# Fitting a two-helix minibinder to a PemK/MazF toxin

How do you cover a surface where greasy side chains, charged groups and exposed loop backbone lie side by side? Burying hydrocarbon pays, but every polar group that loses its water needs a new partner. That is the problem posed by our target, a PemK/MazF family toxin from a type II toxin-antitoxin system in Acidimicrobiia.

Here is the target: MRAGDVVRIDFGVPIGSEPGFVRPAVVVTADLVLEARPRTIHVVPITSNTRRRLPTEVPVSAAALDRPSAAQCHLCTVVRIQRVEEGDFGEIGAAALAEVRSLLGDLLDIG

And here is our starting 65-residue minibinder: SELEQKILRMMDETAEKIEKAKREVEQLQKEGVSTDESEAIWSKIARALSKPVIEAVNELKRLAS

Structure prediction before any mutation:
């Protein structure tokens, strides 16, 4: 698992009005932390509902995303690793990850 | 390192707080708070809970470079 990977996560509680509990998300936890085998990770949920065009959403693509998609940076959260489904769902790529990280910094006023 | 272990503990504690906050947002939705309002409330809470962890991770990355 590396930062920028797309994963499928059982969030439990639906975020917003989206149906179902399992959603795609991008891993934003630093690779240095991921190497320490954490029990939890930071993720940003991915939506295919891109009609709202929020300024806190970053367009993303990956092998497992078959429709136009966006990472919802304002919904960044921590999940337990057990909520992550096994499998290879691709990655969003370095440029998109950098945009996601930049927006997270702006939203959190950290830099 | 000590900082790495502290970050891992902070992430565990944050996950517990996140689960509690999810239940509180769910209760607000049951009380009739709109989807857009509950999403905004959740976003604010989740960011506030994540900020100290992200700041600590950024310091770790700075020290490791």
């Amino acid at each position: 698992m590396r930062a920028g990977d797309v994963v499928r996560i059982d969030f439990g509680v639906p975020i917003g009005s989206e149906p179902g509990f399992v959603r795609p998300a991008v891993v934003v936890t630093a690779d240095l932390v991921l190497e320490a085998r954490p029990r939890t990770i930071h993720v940003v949920p991915i939506t295919s509902n891109t009609r709202r065009r929020l300024p806190t959403e970053v367009p993303v693509s990956a092998a497992a995303l078959d429709r136009p998609s966006a990472a919802q940076c304002h919904l960044c959260t921590v999940v337990r690793i057990q909520r992550v489904e096994e499998g290879d769902f691709g990655e969003i790529g370095a440029a998109a990850l950098a945009e996601v990280r930049s927006l997270l910094g702006d939203l959190l006023d950290i830099g | 390192s000590e900082l790495e272990q502290k970050i891992l503990r902070m992430m565990d504690e944050t996950a517990e707080k996140i689960e509690k906050a999810k239940r509180e947002v769910e209760q607000l939705q049951k009380e009739g708070v709109s989807t857009d309002e509950s999403e905004a409330i959740w976003s604010k809470i989740a960011r506030a809970l994540s900020k100290p962890v992200i700041e600590a991770v950024n310091e770790l990355k700075r020290l490791a470079s």

Every structure and outcome here comes from computation, with nothing measured at the bench. We compare each mutant with the parent sequence, meaning the best design so far.

## 1. M11→T

If I have to sum up the prediction for M11→T in a word, it's worse. This helix 1 mutation trades a long, flexible side chain for a short, branched, polar one. Neither version is placed reliably on the target, so contacts cannot tell us why. We keep methionine.

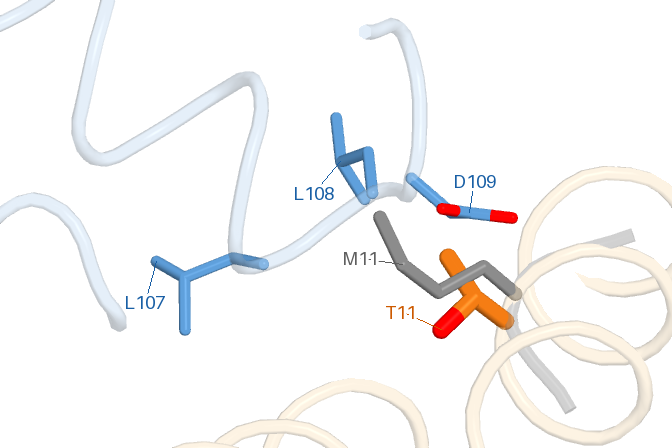
M11→T near target L107, L108 and D109, with the old binder laid onto the new pose, the old side chain gray, the new one orange and target residues blue. Each close-up shows one of several predicted models, with close polar atoms joined by dashes; the text follows the consensus of the predictions, so the two can differ.

## 2. R47→L

Computationally, the binder carrying R47→L binds far more favorably than the parent sequence. With arginine at this helix 2 position, the placement is uncertain. With leucine, we get a defined complex in which it rests against target H74 and L108. My inference is that a ring and a hydrocarbon side chain welcome a compact nonpolar neighbor over a long, charged one. This mutant becomes the parent sequence.

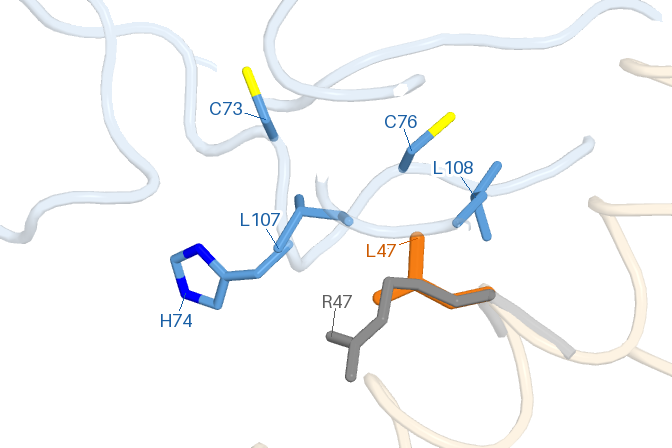
R47→L beside target H74, L107 and L108.

## 3. S38→A

We check S38→A in silico, and it looks like a wash. On helix 2, serine only grazes target I15, and alanine grazes I15 and G16. Binder E19 also stops packing against target R80, at no evident cost. The hydroxyl seems to contribute little, and the parent sequence stands.

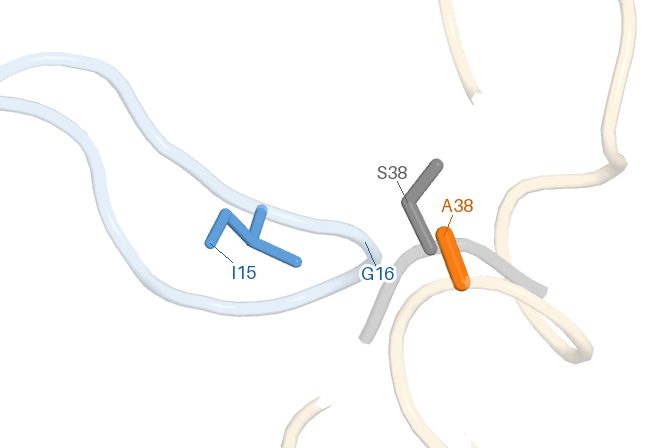
S38→A beside target I15 and G16.

## 4. D12→L and L47→K

For engagement of the target, the predicted outcome of D12→L with L47→K is a large loss. In the parent sequence, D12 on helix 1 forms a salt bridge with target R39, while L47 lies against target H74 and L108. The mutant has no dependable placement. We remove a charge from a pair and add one at a packing site, and either could be responsible. Neither is kept.

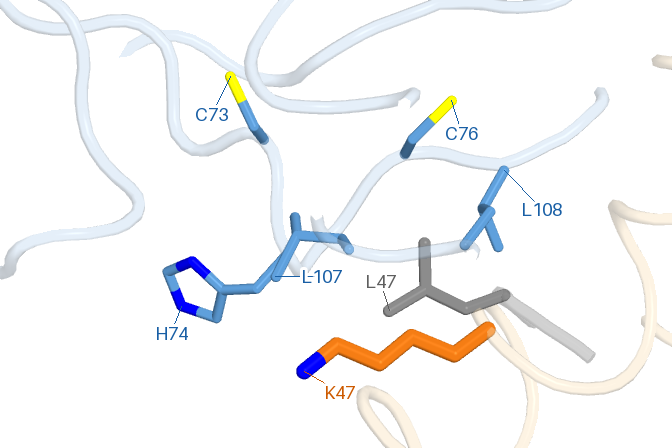
L47→K near target H74 and L108, with the mutant laid onto the parent sequence's pose.

## 5. E39→D

With E39→D, the modelled interaction is badly undermined. Glutamate reaches from helix 2 to pack against target G16 and L75 and hydrogen-bond to the backbone of S17. Aspartate, one methylene shorter, merely brushes target R52 and L75. Elsewhere, binder S43 gains packing with target H74, and binder E19 loses it with target R80. The charge is unchanged, so I suspect side-chain geometry. We keep glutamate.

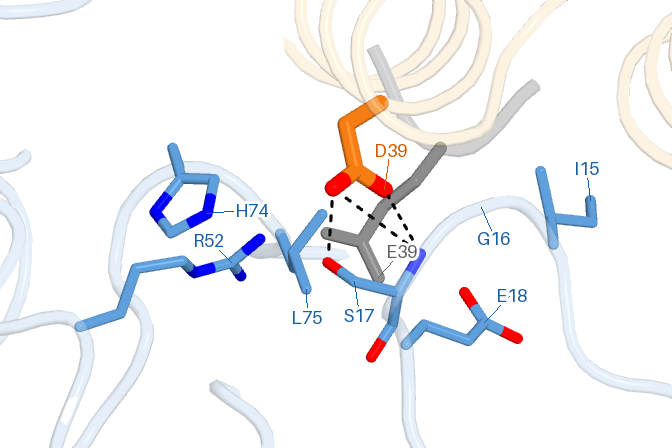
E39→D among target G16, S17, R52 and L75.

## 6. E55→Y

In a word, the prediction for E55→Y is worse. Glutamate on helix 2 leans on target I110, presumably through its methylenes, whereas tyrosine finds no lasting partner. Binder E4 also loses its packing against target A36. The rigid ring may be unable to follow glutamate's path, and we leave it behind.

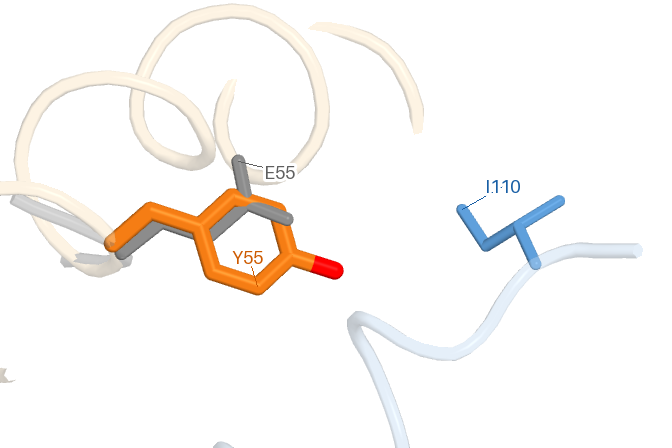
E55→Y near target I110.

## 7. E16→P

The binder carrying E16→P is computed to bind comparably to the parent sequence. Both residues only skim target R80. Nearby on helix 1, M11 and A15 lose packing with target T40, and T14 with target V78. Since proline tends to distort helices, you might expect a penalty, and the contacts don't explain its absence. The parent sequence stays.

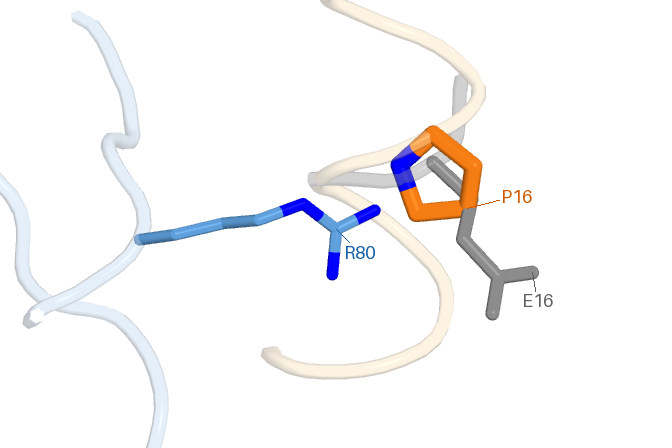
E16→P near target R80.

## 8. I18→W

Checked in silico, I18→W looks like a major downgrade. Isoleucine on helix 1 sits against target V78, while tryptophan packs and hydrogen-bonds with T77 instead. Meanwhile, binder E4, S50 and I54 lose their packing with target A36, H42 and L108, respectively. Losses on both helices suggest that the bulky indole shifts the whole binder. We retain isoleucine.

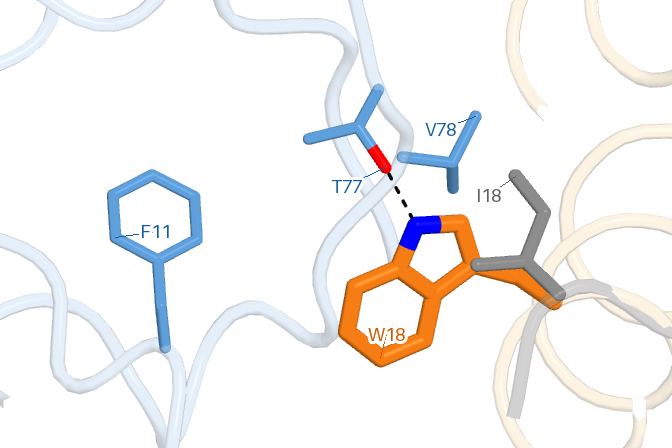
I18→W beside target F11, T77 and V78.

## 9. M11→E

The computed outcome of M11→E is a large loss of engagement. Methionine packs against target V33 and T40, with a backbone hydrogen bond to T40. Glutamate hydrogen-bonds to T40 but gives up the packing. Binder A15 also comes off target T40, and binder E19 loses its packing and salt bridge with target R80. Together with the threonine result, this suggests a need for nonpolar reach, and methionine stays.

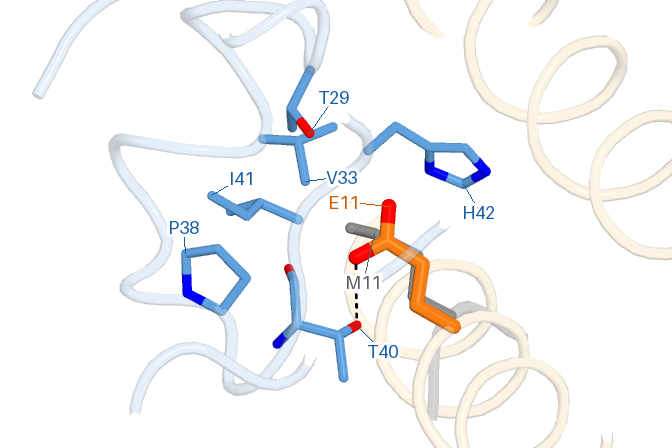
M11→E among target V33, T40 and I41.

## 10. E26→A and E39→D

Owing to E26→A and E39→D together, the predicted interaction is weakened. On helix 1, alanine gives up glutamate's contact with target V13, and binder E19 loses packing with target R80. This time aspartate holds on to target G16 and the S17 backbone, even adding a hydrogen bond to S17, but it no longer packs against L75. Poorer L75 contact is common to both aspartate mutants, though we cannot divide the blame here. Neither mutation advances.

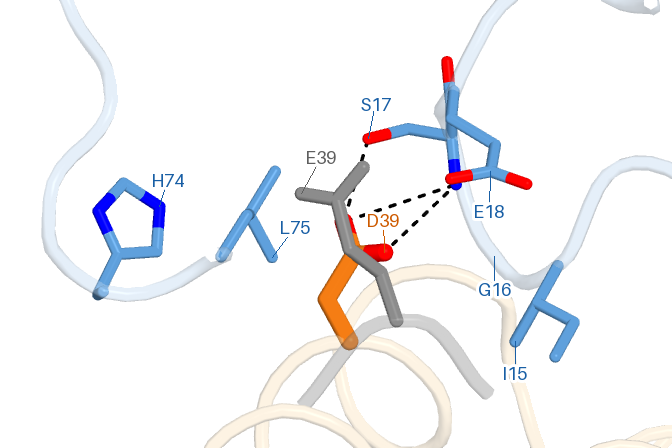
E39→D beside target G16, S17 and L75.

## 11. E26→A and V53→I

My one-word summary of the prediction for E26→A with V53→I is better. Alanine keeps only a glancing contact with target V13. On helix 2, isoleucine meets target H42 as valine does, perhaps covering the ring more fully. Binder M11 gains packing with target I41 but loses the backbone hydrogen bond to T40, and binder E19 leaves target R80 for a salt bridge with R83. Neither mutation is tested alone, so the credit goes to the pair, and both enter the parent sequence.

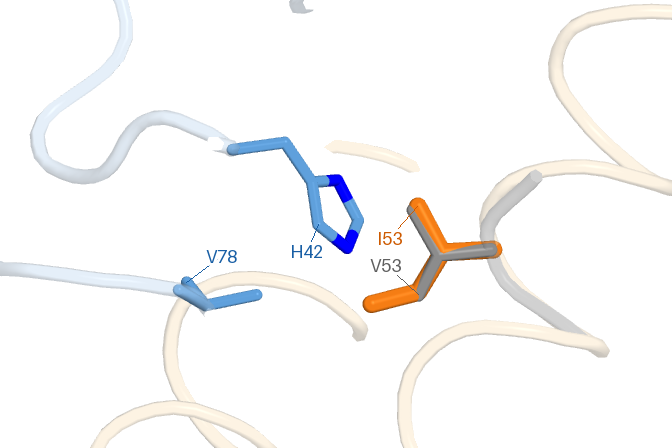
V53→I beside target H42 and V78.

## 12. D12→S

Computationally, the binder carrying D12→S binds far less favorably than the parent sequence. Aspartate packs against target R39 and pairs with its charge, but with serine the binder cannot be placed with confidence. A neutral hydroxyl is probably a poor substitute for that carboxylate, a reading that also fits the earlier mutant with leucine here. We keep aspartate.

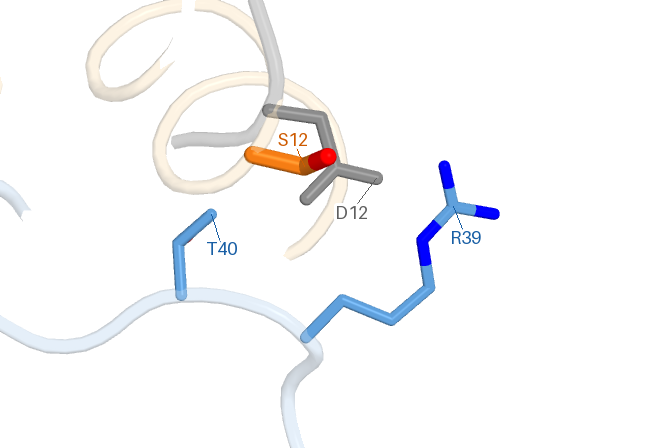
D12→S near target R39 and T40, with the mutant laid onto the parent sequence's pose.

## 13. T35→P

We check T35→P in silico, and it looks like an upgrade. Threonine hardly reaches target G16, while proline settles against G16 and S17. Binder Q29 gains a hydrogen bond to the target G16 backbone, binder E19 regains its salt bridge with target R80, and binder I54 picks up target H42, although binder E39 loses its G16 packing. This position is near the start of helix 2, where proline is usually comfortable, and its rigidity may steady the approach to the target loop. We carry it forward.

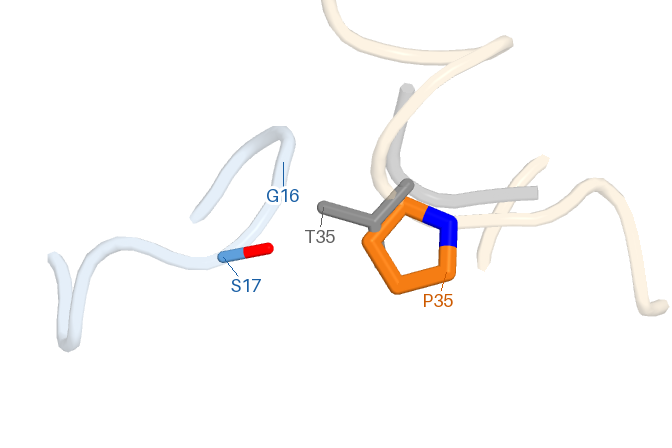
T35→P beside target G16 and S17.

## 14. S43→H

For S43→H, the predicted result is a steep loss of engagement. Serine on helix 2 packs against target H74 and hydrogen-bonds to its backbone, and histidine keeps only the packing. The hydrogen bond from binder D12 to target T40 also goes, as do binder E19's salt bridge with target R80 and binder A26's contact with target V13. The ring is probably too large for such a close approach, so serine remains.

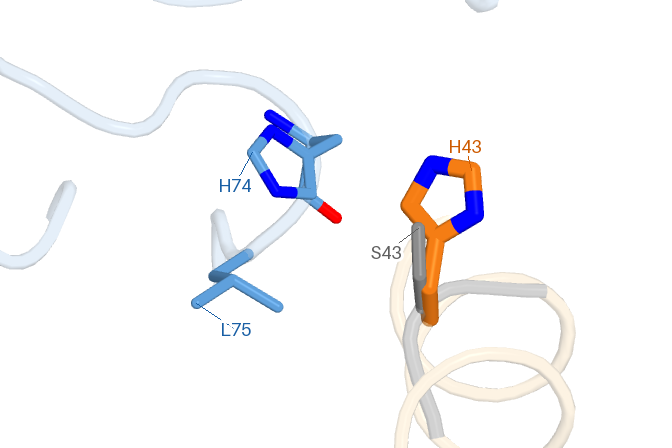
S43→H beside target H74 and L75.

## 15. E4→L

With E4→L, the modelled interaction is reinforced. Near the start of helix 1, glutamate just brushes target L32, whereas leucine nestles against target V33 and A36. These nonpolar residues offer a carboxylate no partner, so burying hydrocarbon there plausibly explains the gain. Leucine joins the parent sequence.

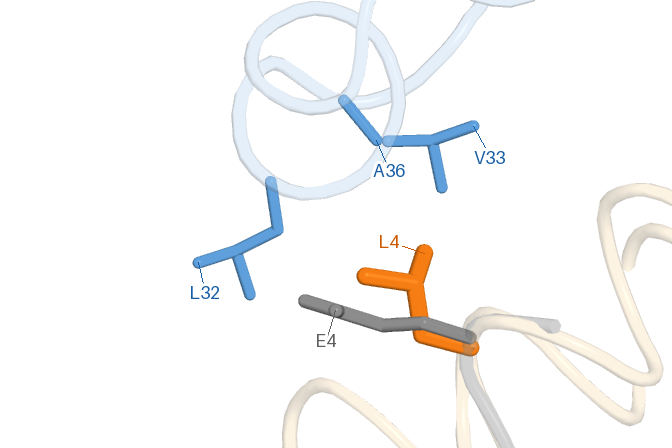
E4→L beside target L32, V33 and A36.

## 16. S43→T

Put in a word, the prediction for S43→T is worse. Threonine preserves serine's packing and its hydrogen bond to the backbone of target H74. However, binder L47 loses its packing with H74, and binder I54 with target H42. As with histidine, I suspect crowding, here from just an extra methyl group. We keep serine.

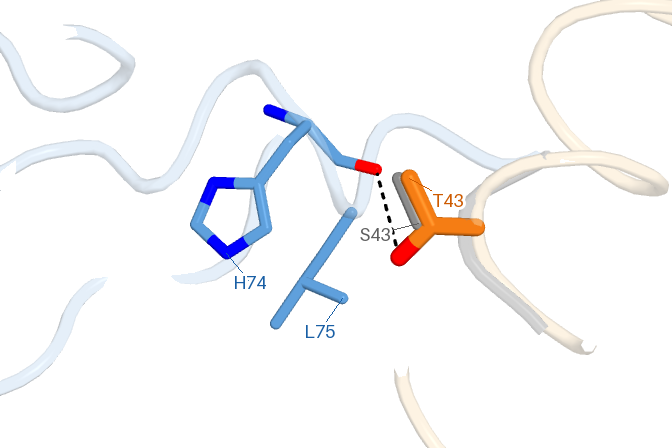
S43→T beside target H74 and L75.

## What this target wants

The best design overall carries E4→L, E26→A, T35→P, R47→L and V53→I. It is predicted to bind far better than the start, with a confidently modelled interface.

Here is its sequence: SELLQKILRMMDETAEKIEKAKREVAQLQKEGVSPDESEAIWSKIALALSKPIIEAVNELKRLAS

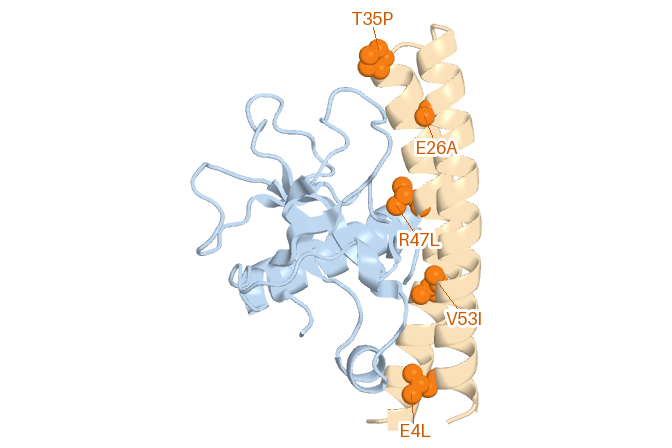
The whole final complex, with the target pale blue, the binder pale orange and side chains that differ from the start as orange spheres.

The predictions favor medium-sized nonpolar side chains at the packing sites: binder L4 against target V33 and A36, M11 against target T40 and I41, I18 against target T77 and V78, and L47 against target H74 and L108. They also favor proline at binder position 35, beside target G16, and the pairing of binder A26 with I53.

The polar preferences look just as specific. Binder position 12 favors aspartate, which hydrogen-bonds to target T40 in the final model. Positions 39 and 55 favor glutamate, against target L75 and I110, and position 43 favors a small serine at the backbone of target H74. Binder E19 pairs with target R80 and R83, though we never mutate it.

As for what to avoid, the predictions argue against positive charge at binder position 47, polar replacements at 11, loss of the acid at 12, a shorter acid at 39, and extra bulk at 18, 43 or 55.